A binder for this four helix bundle protein from Flavobacteriales faces a mixed surface, with aromatic and aliphatic side chains lying along the helices close to acidic and basic ones. It has to cover the oily groups without burying a charge that has no partner. The binder here is a nanobody. All structures are modeled, and every effect on binding is an estimate that no experiment has tested.

Target sequence, possibly one domain of the protein: MSSQIRRSSSSIPTNIAEGSGRNSDKEFNQFLNIALGSACETEYQLILSKDLGYISLDNFNELDKQINHIKSKIYNLKRALSDTL

Starting nanobody: QVQLAESGGGLVQAGGSLRLSCAASGRNYSILIEGWFRQAPGKERDFVAGIIVDVNITYYADSVKGRFTITRDNYKNTLYLQMDSLKPEDTAVYYCKGFLRDLITGRYFRVWGQGTLVTVSS

Here is the predicted structure of the unmutated complex.
């Protein structure tokens, strides 16, 4: 799933983009927010598909396990990125 | 210490293609998020594309979506940016950036590459 974040800001160009990274960290954080939202939407669609009978319970359980692993990873990355600012 | 090294920049005509590489060196780290940024003359550094390495989830800025493809070779520890249908407005210095974890200390840190120049002529 892809999403669109457009950013622009202005500063004096340098070859040394020091460890600030605040603007680039904001872009990483927005990326993670979008990825998490997409994972949640995917899980909703899996639940609906199971409830409507389009996928078996066994297939649903396997896919839901995978999606929850992804969600947990993204959430932990969001915390790590935020906590190290 | 970890270093990121970009290569593959150059001069290309509009409509052309380039592939950038960002090779990561060093030991005892894991790369968690990696991405490409670019800075045109007189402008701020802008996000281009990113990847969440462990789960291989990618994300693109609107201006490059459908034209650029980010991939990663985890064996070679190298990030790529395939740039197709290049436009003069893609002219910039392209940087890779990583959000990493030090496997010895457990601490997180960021690393930038040195940049590689892409010039797209009309």
């Amino acid at each position: 799933m892809s999403s669109q974040i457009r950013r622009s800001s202005s500063s004096i160009p340098t070859n040394i983009a020091e460890g600030s990274g605040r603007n680039s960290d904001k872009e990483f954080n927005q990326f993670l927010n979008i990825a998490l939202g997409s994972a949640c939407e995917t899980e909703y669609q899996l639940i609906l598909s199971k409830d409507l009978g389009y996928i078996s319970l066994d297939n649903f359980n396997e896919l839901d396990k995978q999606i929850n692993h992804i969600k947990s990873k993204i959430y932990n990355l969001k915390r790590a990125l935020s906590d190290t600012l | 210490q970890v270093q990121l090294a970009e290569s593959g920049g150059g001069l290309v005509q509009a409509g052309g293609s380039l592939r950038l590489s960002c090779a990561a060196s060093g030991r005892n780290y894991s790369i968690l998020i990696e991405g490409w940024f670019r800075q045109a003359p007189g402008k701020e550094r802008d996000f281009v594309a990113g990847i969440i390495v462990d789960v291989n989830i990618t994300y693109y800025a609107d201006s490059v979506k459908g034209r650029f493809t980010i991939t990663r070779d985890n064996y070679k520890n190298t990030l790529y940016l395939q740039m197709d249908s290049l436009k003069p407005e893609d002219t910039a210095v392209y940087y890779c950036k990583g959000f990493l974890r030090d496997l010895i200390t457990g601490r997180y840190f960021r690393v930038w590459g040195q940049g590689t120049l892409v010039t797209v002529s009309s």

Residues are numbered sequentially along each chain, not by an antibody scheme. Each variant is built on the current lead and compared with it, beginning with the starting nanobody. Mutations always refer to the binder.

V55D replaces a CDR2 valine that rests against the target's I70 and K73. The predicted loss is large, and the variant is dropped. No reliable pose emerges, so new contacts cannot be read. Aspartate might have paired with the lysine, but the cost of taking a carboxylate out of water beside an isoleucine may outweigh that.

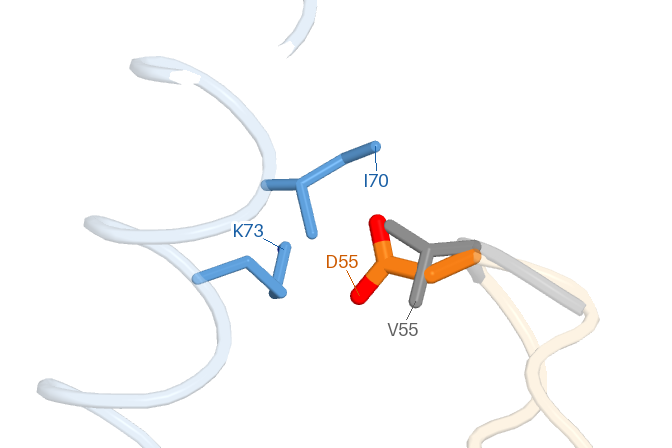
V55D laid onto the earlier pose near target I70 and K73, with the old side chain gray, the new one orange and target residues blue. These views use one predicted model apiece and draw its polar contacts as dashes; the text counts only contacts that most of the models share.

I33V+I57L alters a CDR1 isoleucine touching target F28 and L32, and a CDR2 isoleucine that only grazes target F31, A35, I70 and I74. Predicted binding is essentially unchanged, and the lead stays. In a shifted pose, V33 trades target L32 for F31, while L57 remains peripheral. The binder's I52 reaches target I74 and its F47 makes a backbone hydrogen bond with target E27, but its D46 nears that same acid. These changes may roughly cancel.

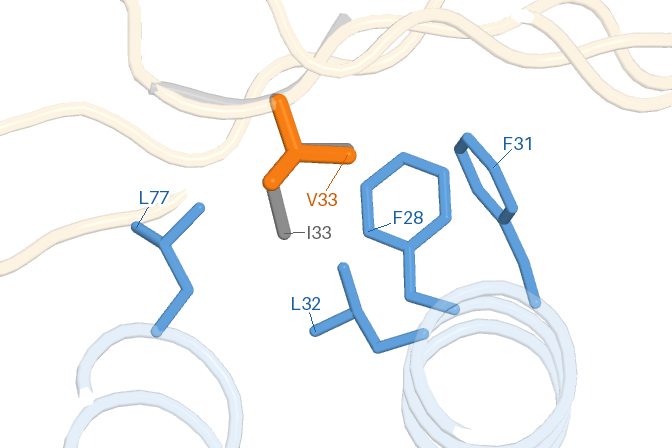
I33V with target F28, F31, L32 and L77.

I52V trims a methyl group from a CDR2 residue lying on target F31 and L32. The prediction is level with the lead, which is retained. The pose adjusts, and valine holds F31 while letting go of L32, suggesting that the latter contact is dispensable here.

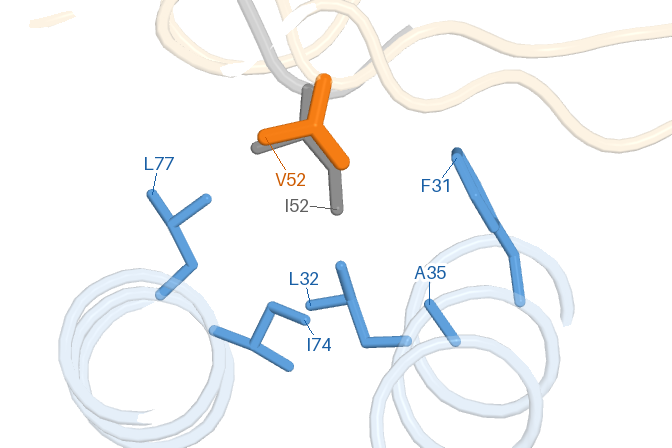
I52V with target F31, L32, A35, I74 and L77.

L32M+I57V changes the binder's own L32, a CDR1 residue that meets target L77, along with the loosely engaged I57. There is no appreciable predicted gain or loss, and neither mutation is kept. Methionine still meets L77 after the pose moves, and V57 skims target F31 and A35. Both positions seem to tolerate these hydrophobic swaps.

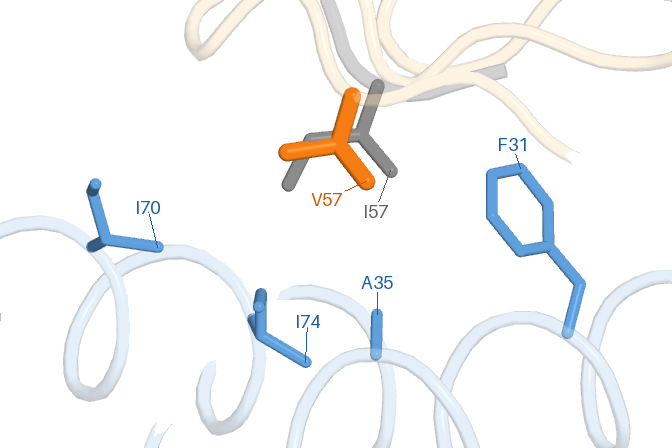
I57V with target F31, A35, I70 and I74.

G35E+I52N puts an acid in place of a CDR1 glycine that brushes target F28, and an amide in place of the isoleucine on target F31 and L32. A large predicted loss rules the pair out. The model finds no dependable placement for the binder. Both mutations bring polar groups toward a hydrophobic patch, so either or both could be responsible.

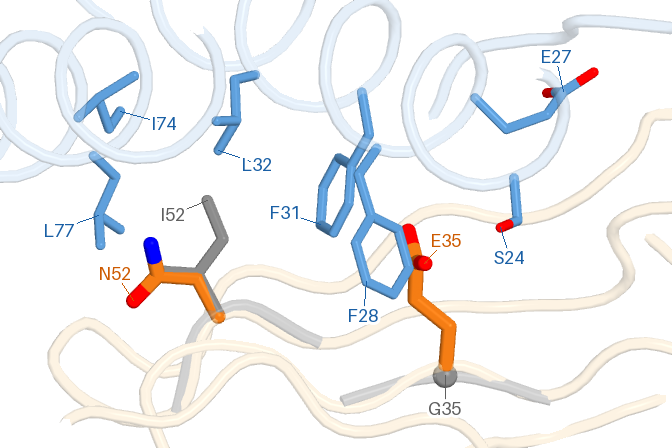
I52N and G35E laid onto the earlier pose, with target S24, E27, F28, F31, L32, I74 and L77.

Y59H+Y108W exchanges two tyrosines, one in CDR2 against target F31 and I34, the other in CDR3 against target A80 and T84. This gives a predicted gain and becomes the current lead. The pose shifts, yet each new ring keeps its predecessor's partners. The rings may sit more comfortably, but the contacts do not explain the gain or assign it to either mutation.

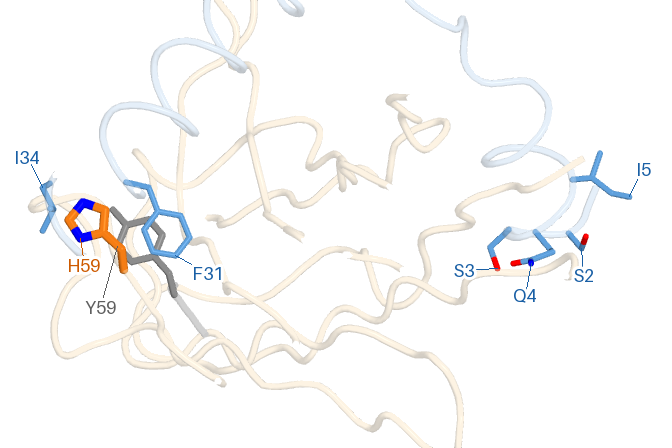
Y59H with target S2, S3, Q4, I5, F31 and I34.

N56G+W108Y removes a CDR2 side chain with no steady target contact and returns the tryptophan on target A80 and T84 to tyrosine. Another predicted gain follows, so the lead now carries N56G+Y59H. Y108 covers the same target residues, and G56 has no stable partner. Glycine might let the loop turn more easily, though its effect is not isolated. Tryptophan is evidently not needed at 108.

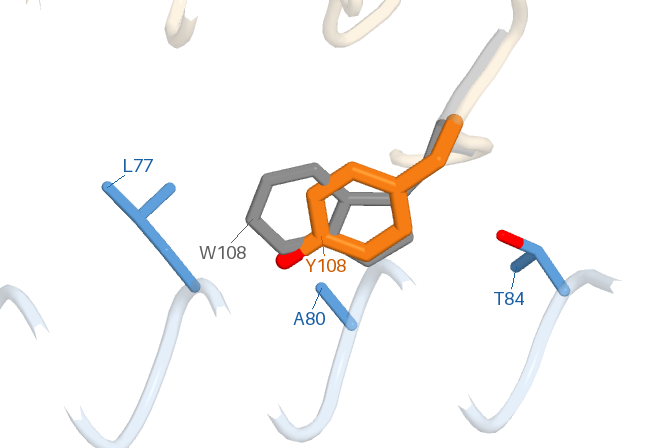
W108Y with target L77, A80 and T84.

I33L moves the branch point of a side chain that, in the current lead, touches target F28, F31 and L32. The result is a predicted gain, and I33L joins the lead. Leucine keeps those partners, while the binder's F99 moves from target F28 to L77 and its R110 lies more closely along target D25. With size and hydrophobicity unchanged, shape is the likely cause: branching farther from the backbone may let neighboring side chains settle better.

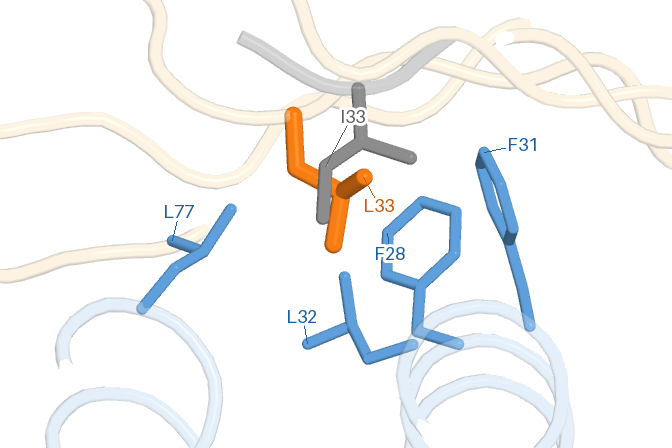
I33L with target F28, F31, L32 and L77.

I51A+Y108R shortens a CDR2 residue with only a glancing contact to target F31 and replaces the ring on target A80 and T84. The variant shows a large predicted loss and is set aside. R108 still reaches both residues, but in the altered pose the binder's H59 leaves target I34, and its R110 loses packing and a backbone hydrogen bond at target T84. Alanine may undersupport CDR2, or the new arginine may disturb nearby R110.

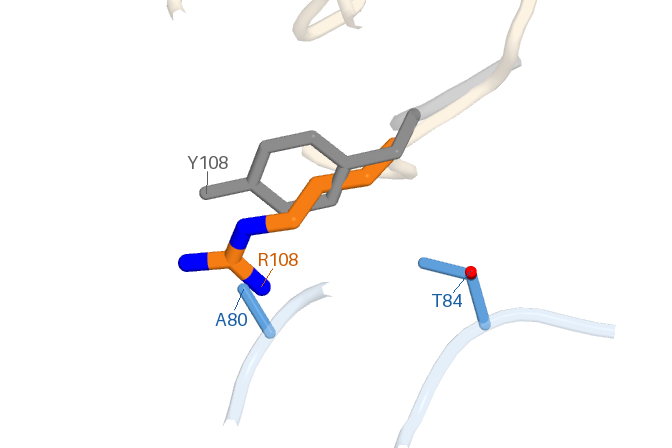
Y108R with target A80 and T84.

R110L replaces a CDR3 arginine that forms a salt bridge with target D25 and hydrogen bonds to T84 and the backbone of L81 and T84. It registers a predicted loss and is not adopted. Leucine finds target F28 instead, the pose moves, and the binder's Y108 slips off target T84. A hydrophobic contact apparently cannot replace a guanidinium group that ties an acid to the end of a helix.

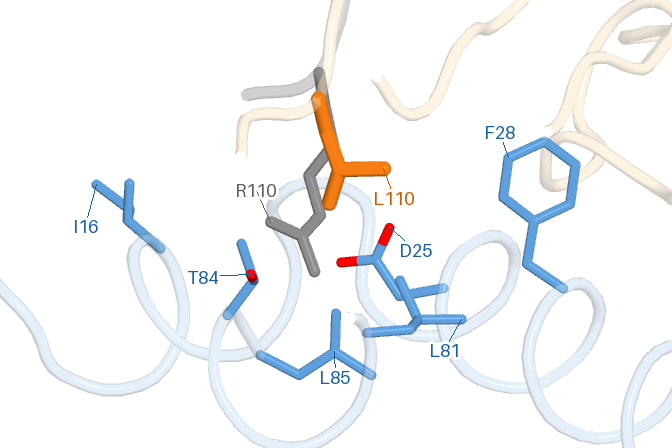
R110L with target I16, D25, F28, L81, T84 and L85.

I52V+F99L shrinks the isoleucine on target F31 and L32 together with the CDR3 phenylalanine spanning target L77, A80 and L81. The lead stands, as the predicted loss is large. V52 now touches target F31 and L77, L99 retains only L81, and the binder's Y108 and R110 both loosen at target T84. Since I52V alone was neutral in an earlier background, suspicion falls mainly on the missing ring at 99.

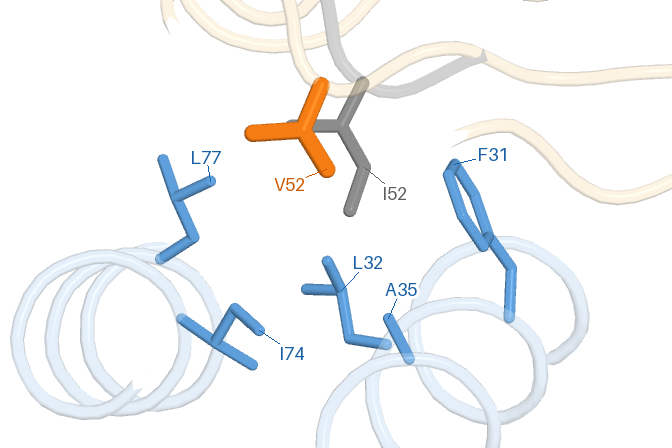
I52V with target F31, L32, A35, I74 and L77.

L33V+Y108F shortens the leucine on target F28, F31 and L32 and strips the hydroxyl from the tyrosine on target A80 and T84. A predicted loss leaves the lead in place. F108 keeps its partners, but V33 misses target L32, and the binder's F99 swings from target L77 back to F28. This undoes the rearrangement seen with I33L, consistent with a preference for leucine, although the hydroxyl may also matter.

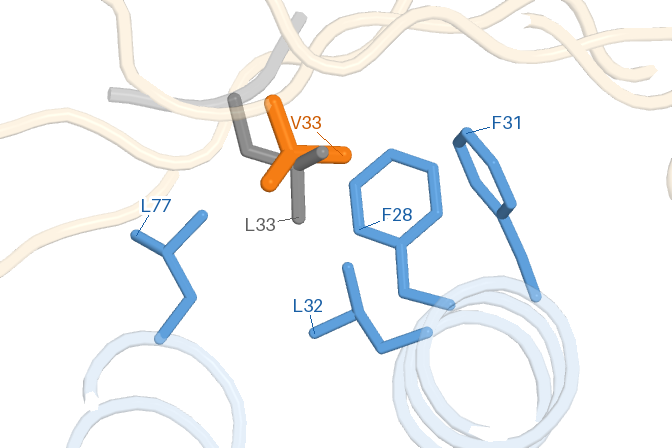
L33V with target F28, F31, L32 and L77.

F99N swaps the ring over target L77, A80 and L81 for a small amide. On its own, this mutation brings a large predicted loss and is discarded. Asparagine hydrogen bonds to target D25 and touches F28 and L81, but abandons L77 and A80. As the pose shifts, binder L33 leaves target F31 and binder R110 loses its bond to the target's L81 backbone. The new hydrogen bond seems poor compensation for broad nonpolar coverage.

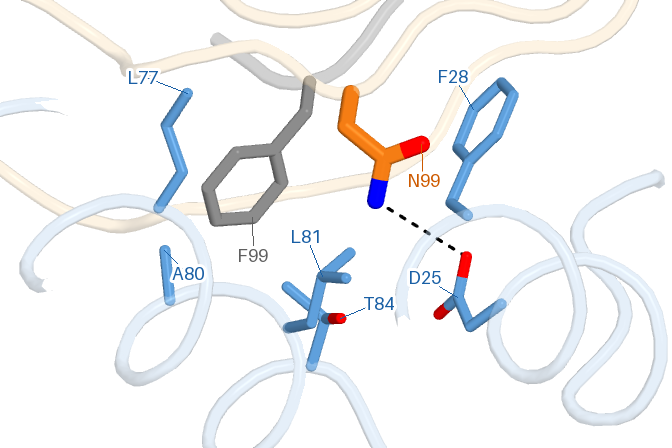
F99N with target D25, F28, L77, A80, L81 and T84.

K97P acts at the base of CDR3, where lysine hydrogen bonds to target S24, pairs with D25 and lies against F28. The model predicts a large loss, so lysine stays. Proline hardly reaches S24 or F28, and the binder's L33, F99 and R110 all give up contacts in the shifted pose. Beyond removing the charge, proline lacks a backbone NH and probably distorts the strand leading into the loop.

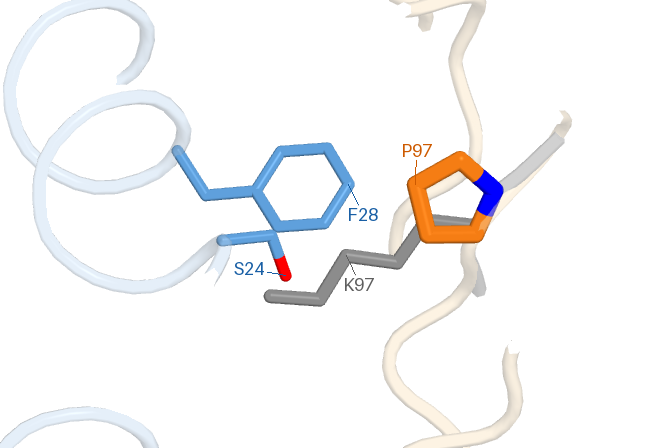
K97P with target S24 and F28, the old binder laid onto the new pose.

D54E+Y108H lengthens the CDR2 acid paired with target K73 and puts a smaller ring over target A80 and T84. Predicted binding holds steady, and the lead is unchanged. Glutamate preserves the salt bridge, histidine touches only A80, and the binder's V55 draws closer to K73. Unless the effects offset each other, the acid's length and the ring's reach both have some latitude.

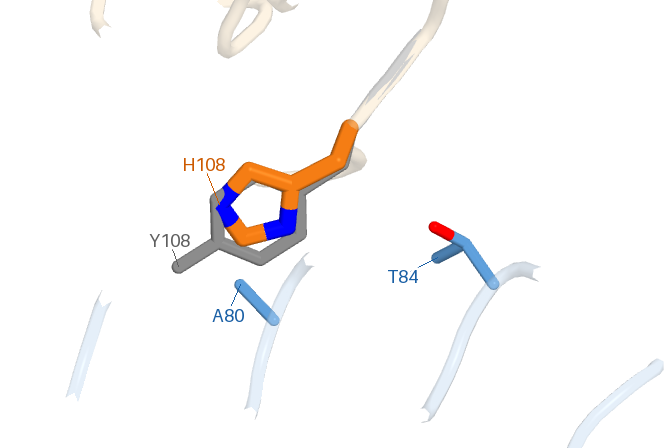
Y108H with target A80 and T84, the old binder laid onto the new pose.

E34D+G35E changes adjacent CDR1 residues that each make only faint contact with target F28. The pair is passed over after a predicted loss. D34 has no steady partner, and E35 sits near the like charge of target D25. In the shifted pose, binder L32 leaves target L77, and binder L33 exchanges target F31 and L32 for L81. Repulsion and added bulk at 35 are plausible causes, and could also have contributed to the loss with G35E+I52N.

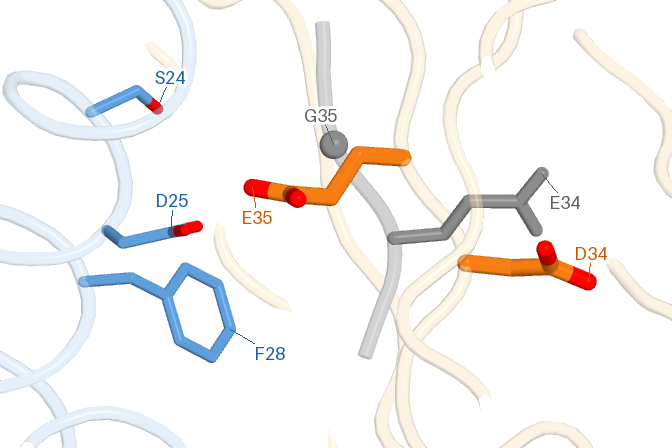
G35E and E34D with target S24, D25 and F28.

G50Y+D54N adds a ring at a CDR2 glycine just within reach of target F31 and neutralizes the aspartate paired with target K73. Here the predicted loss is large, and neither mutation goes forward. Y50 does settle against F31, but binder L33 loses that residue, binder H59 loses target I34, and N54 scarcely meets K73. Crowding and the broken salt bridge are both credible explanations.

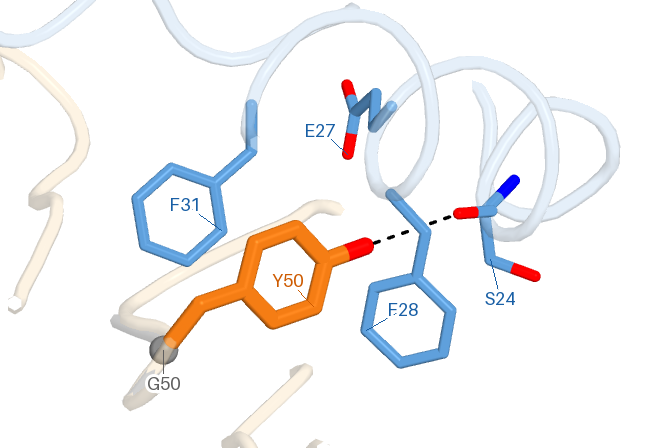
G50Y with target S24, E27, F28 and F31, the old binder laid onto the new pose.

K97R keeps the positive charge at the position contacting target S24, D25 and F28. It comes out as a predicted loss, and the lead keeps lysine. Arginine maintains the salt bridge and extends to target G21, but no longer hydrogen bonds to S24. Charge alone appears insufficient, and lysine's compact amine may fit this spot better.

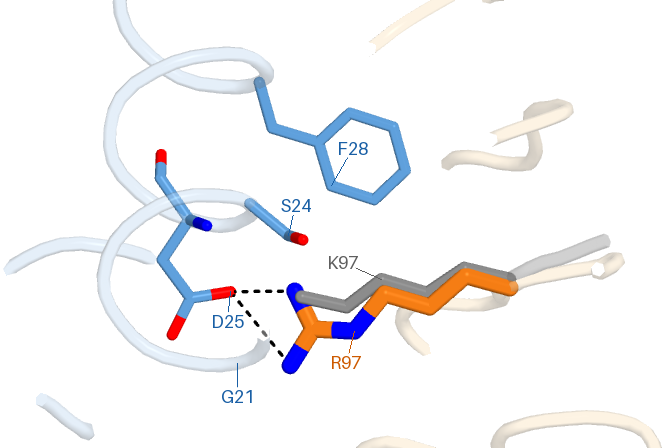
K97R with target G21, S24, D25 and F28.

G35P+V55S replaces the glycine near target F28 and the valine that, in the current lead, lightly touches target I70 and K73. The outcome is a large predicted loss, and the variant is rejected. No trustworthy pose is available to inspect. Proline may strain the backbone, and serine, like aspartate earlier, removes a nonpolar group at 55, but their effects cannot be separated.

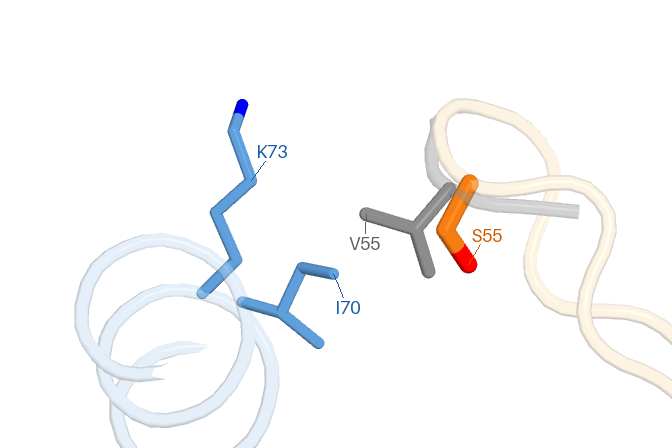
V55S laid onto the earlier pose, with target I70 and K73.

The best design overall is I33L+N56G+Y59H, which has a confidently modeled interface and a large predicted gain over the starting nanobody.

Final sequence: QVQLAESGGGLVQAGGSLRLSCAASGRNYSILLEGWFRQAPGKERDFVAGIIVDVGITHYADSVKGRFTITRDNYKNTLYLQMDSLKPEDTAVYYCKGFLRDLITGRYFRVWGQGTLVTVSS

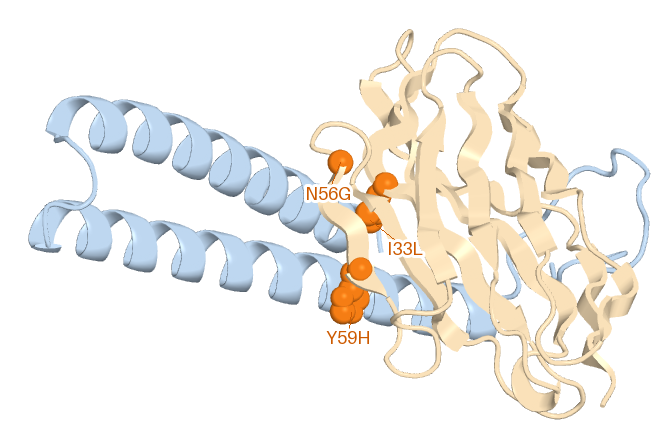
The whole final complex, with the target pale blue, the binder pale orange and side chains that differ from the start as orange spheres.

For this target, the predictions favor a well-fitted hydrophobic center bordered by specific charge pairs. The center calls for leucine at binder position 33 against target F28, F31 and L32, and phenylalanine at 99 across target L77, A80 and L81. Nonpolar side chains at binder positions 32, 52 and 57 complete the patch with more freedom of shape. Rings at 59 and 108 cover its margins, histidine and tyrosine in the best design. The binder's framework residues F37, R45, F47 and W112 add contacts along the target helix from S20 to F28, though no variant tests them.

At the border, the models favor lysine at binder position 97 for target S24 and D25, and arginine at 110 for target D25 and the helix end at L81 and T84. An acid of either length at 54 suits target K73. They argue against a small polar residue at 99, proline or arginine at 97, leucine at 110 and aspartate at 55. With less certainty, because the evidence comes from paired mutations, they also favor leaving the glycines at 35 and 50 unfilled, keeping 51 and 52 as branched hydrophobic residues, and avoiding arginine at 108.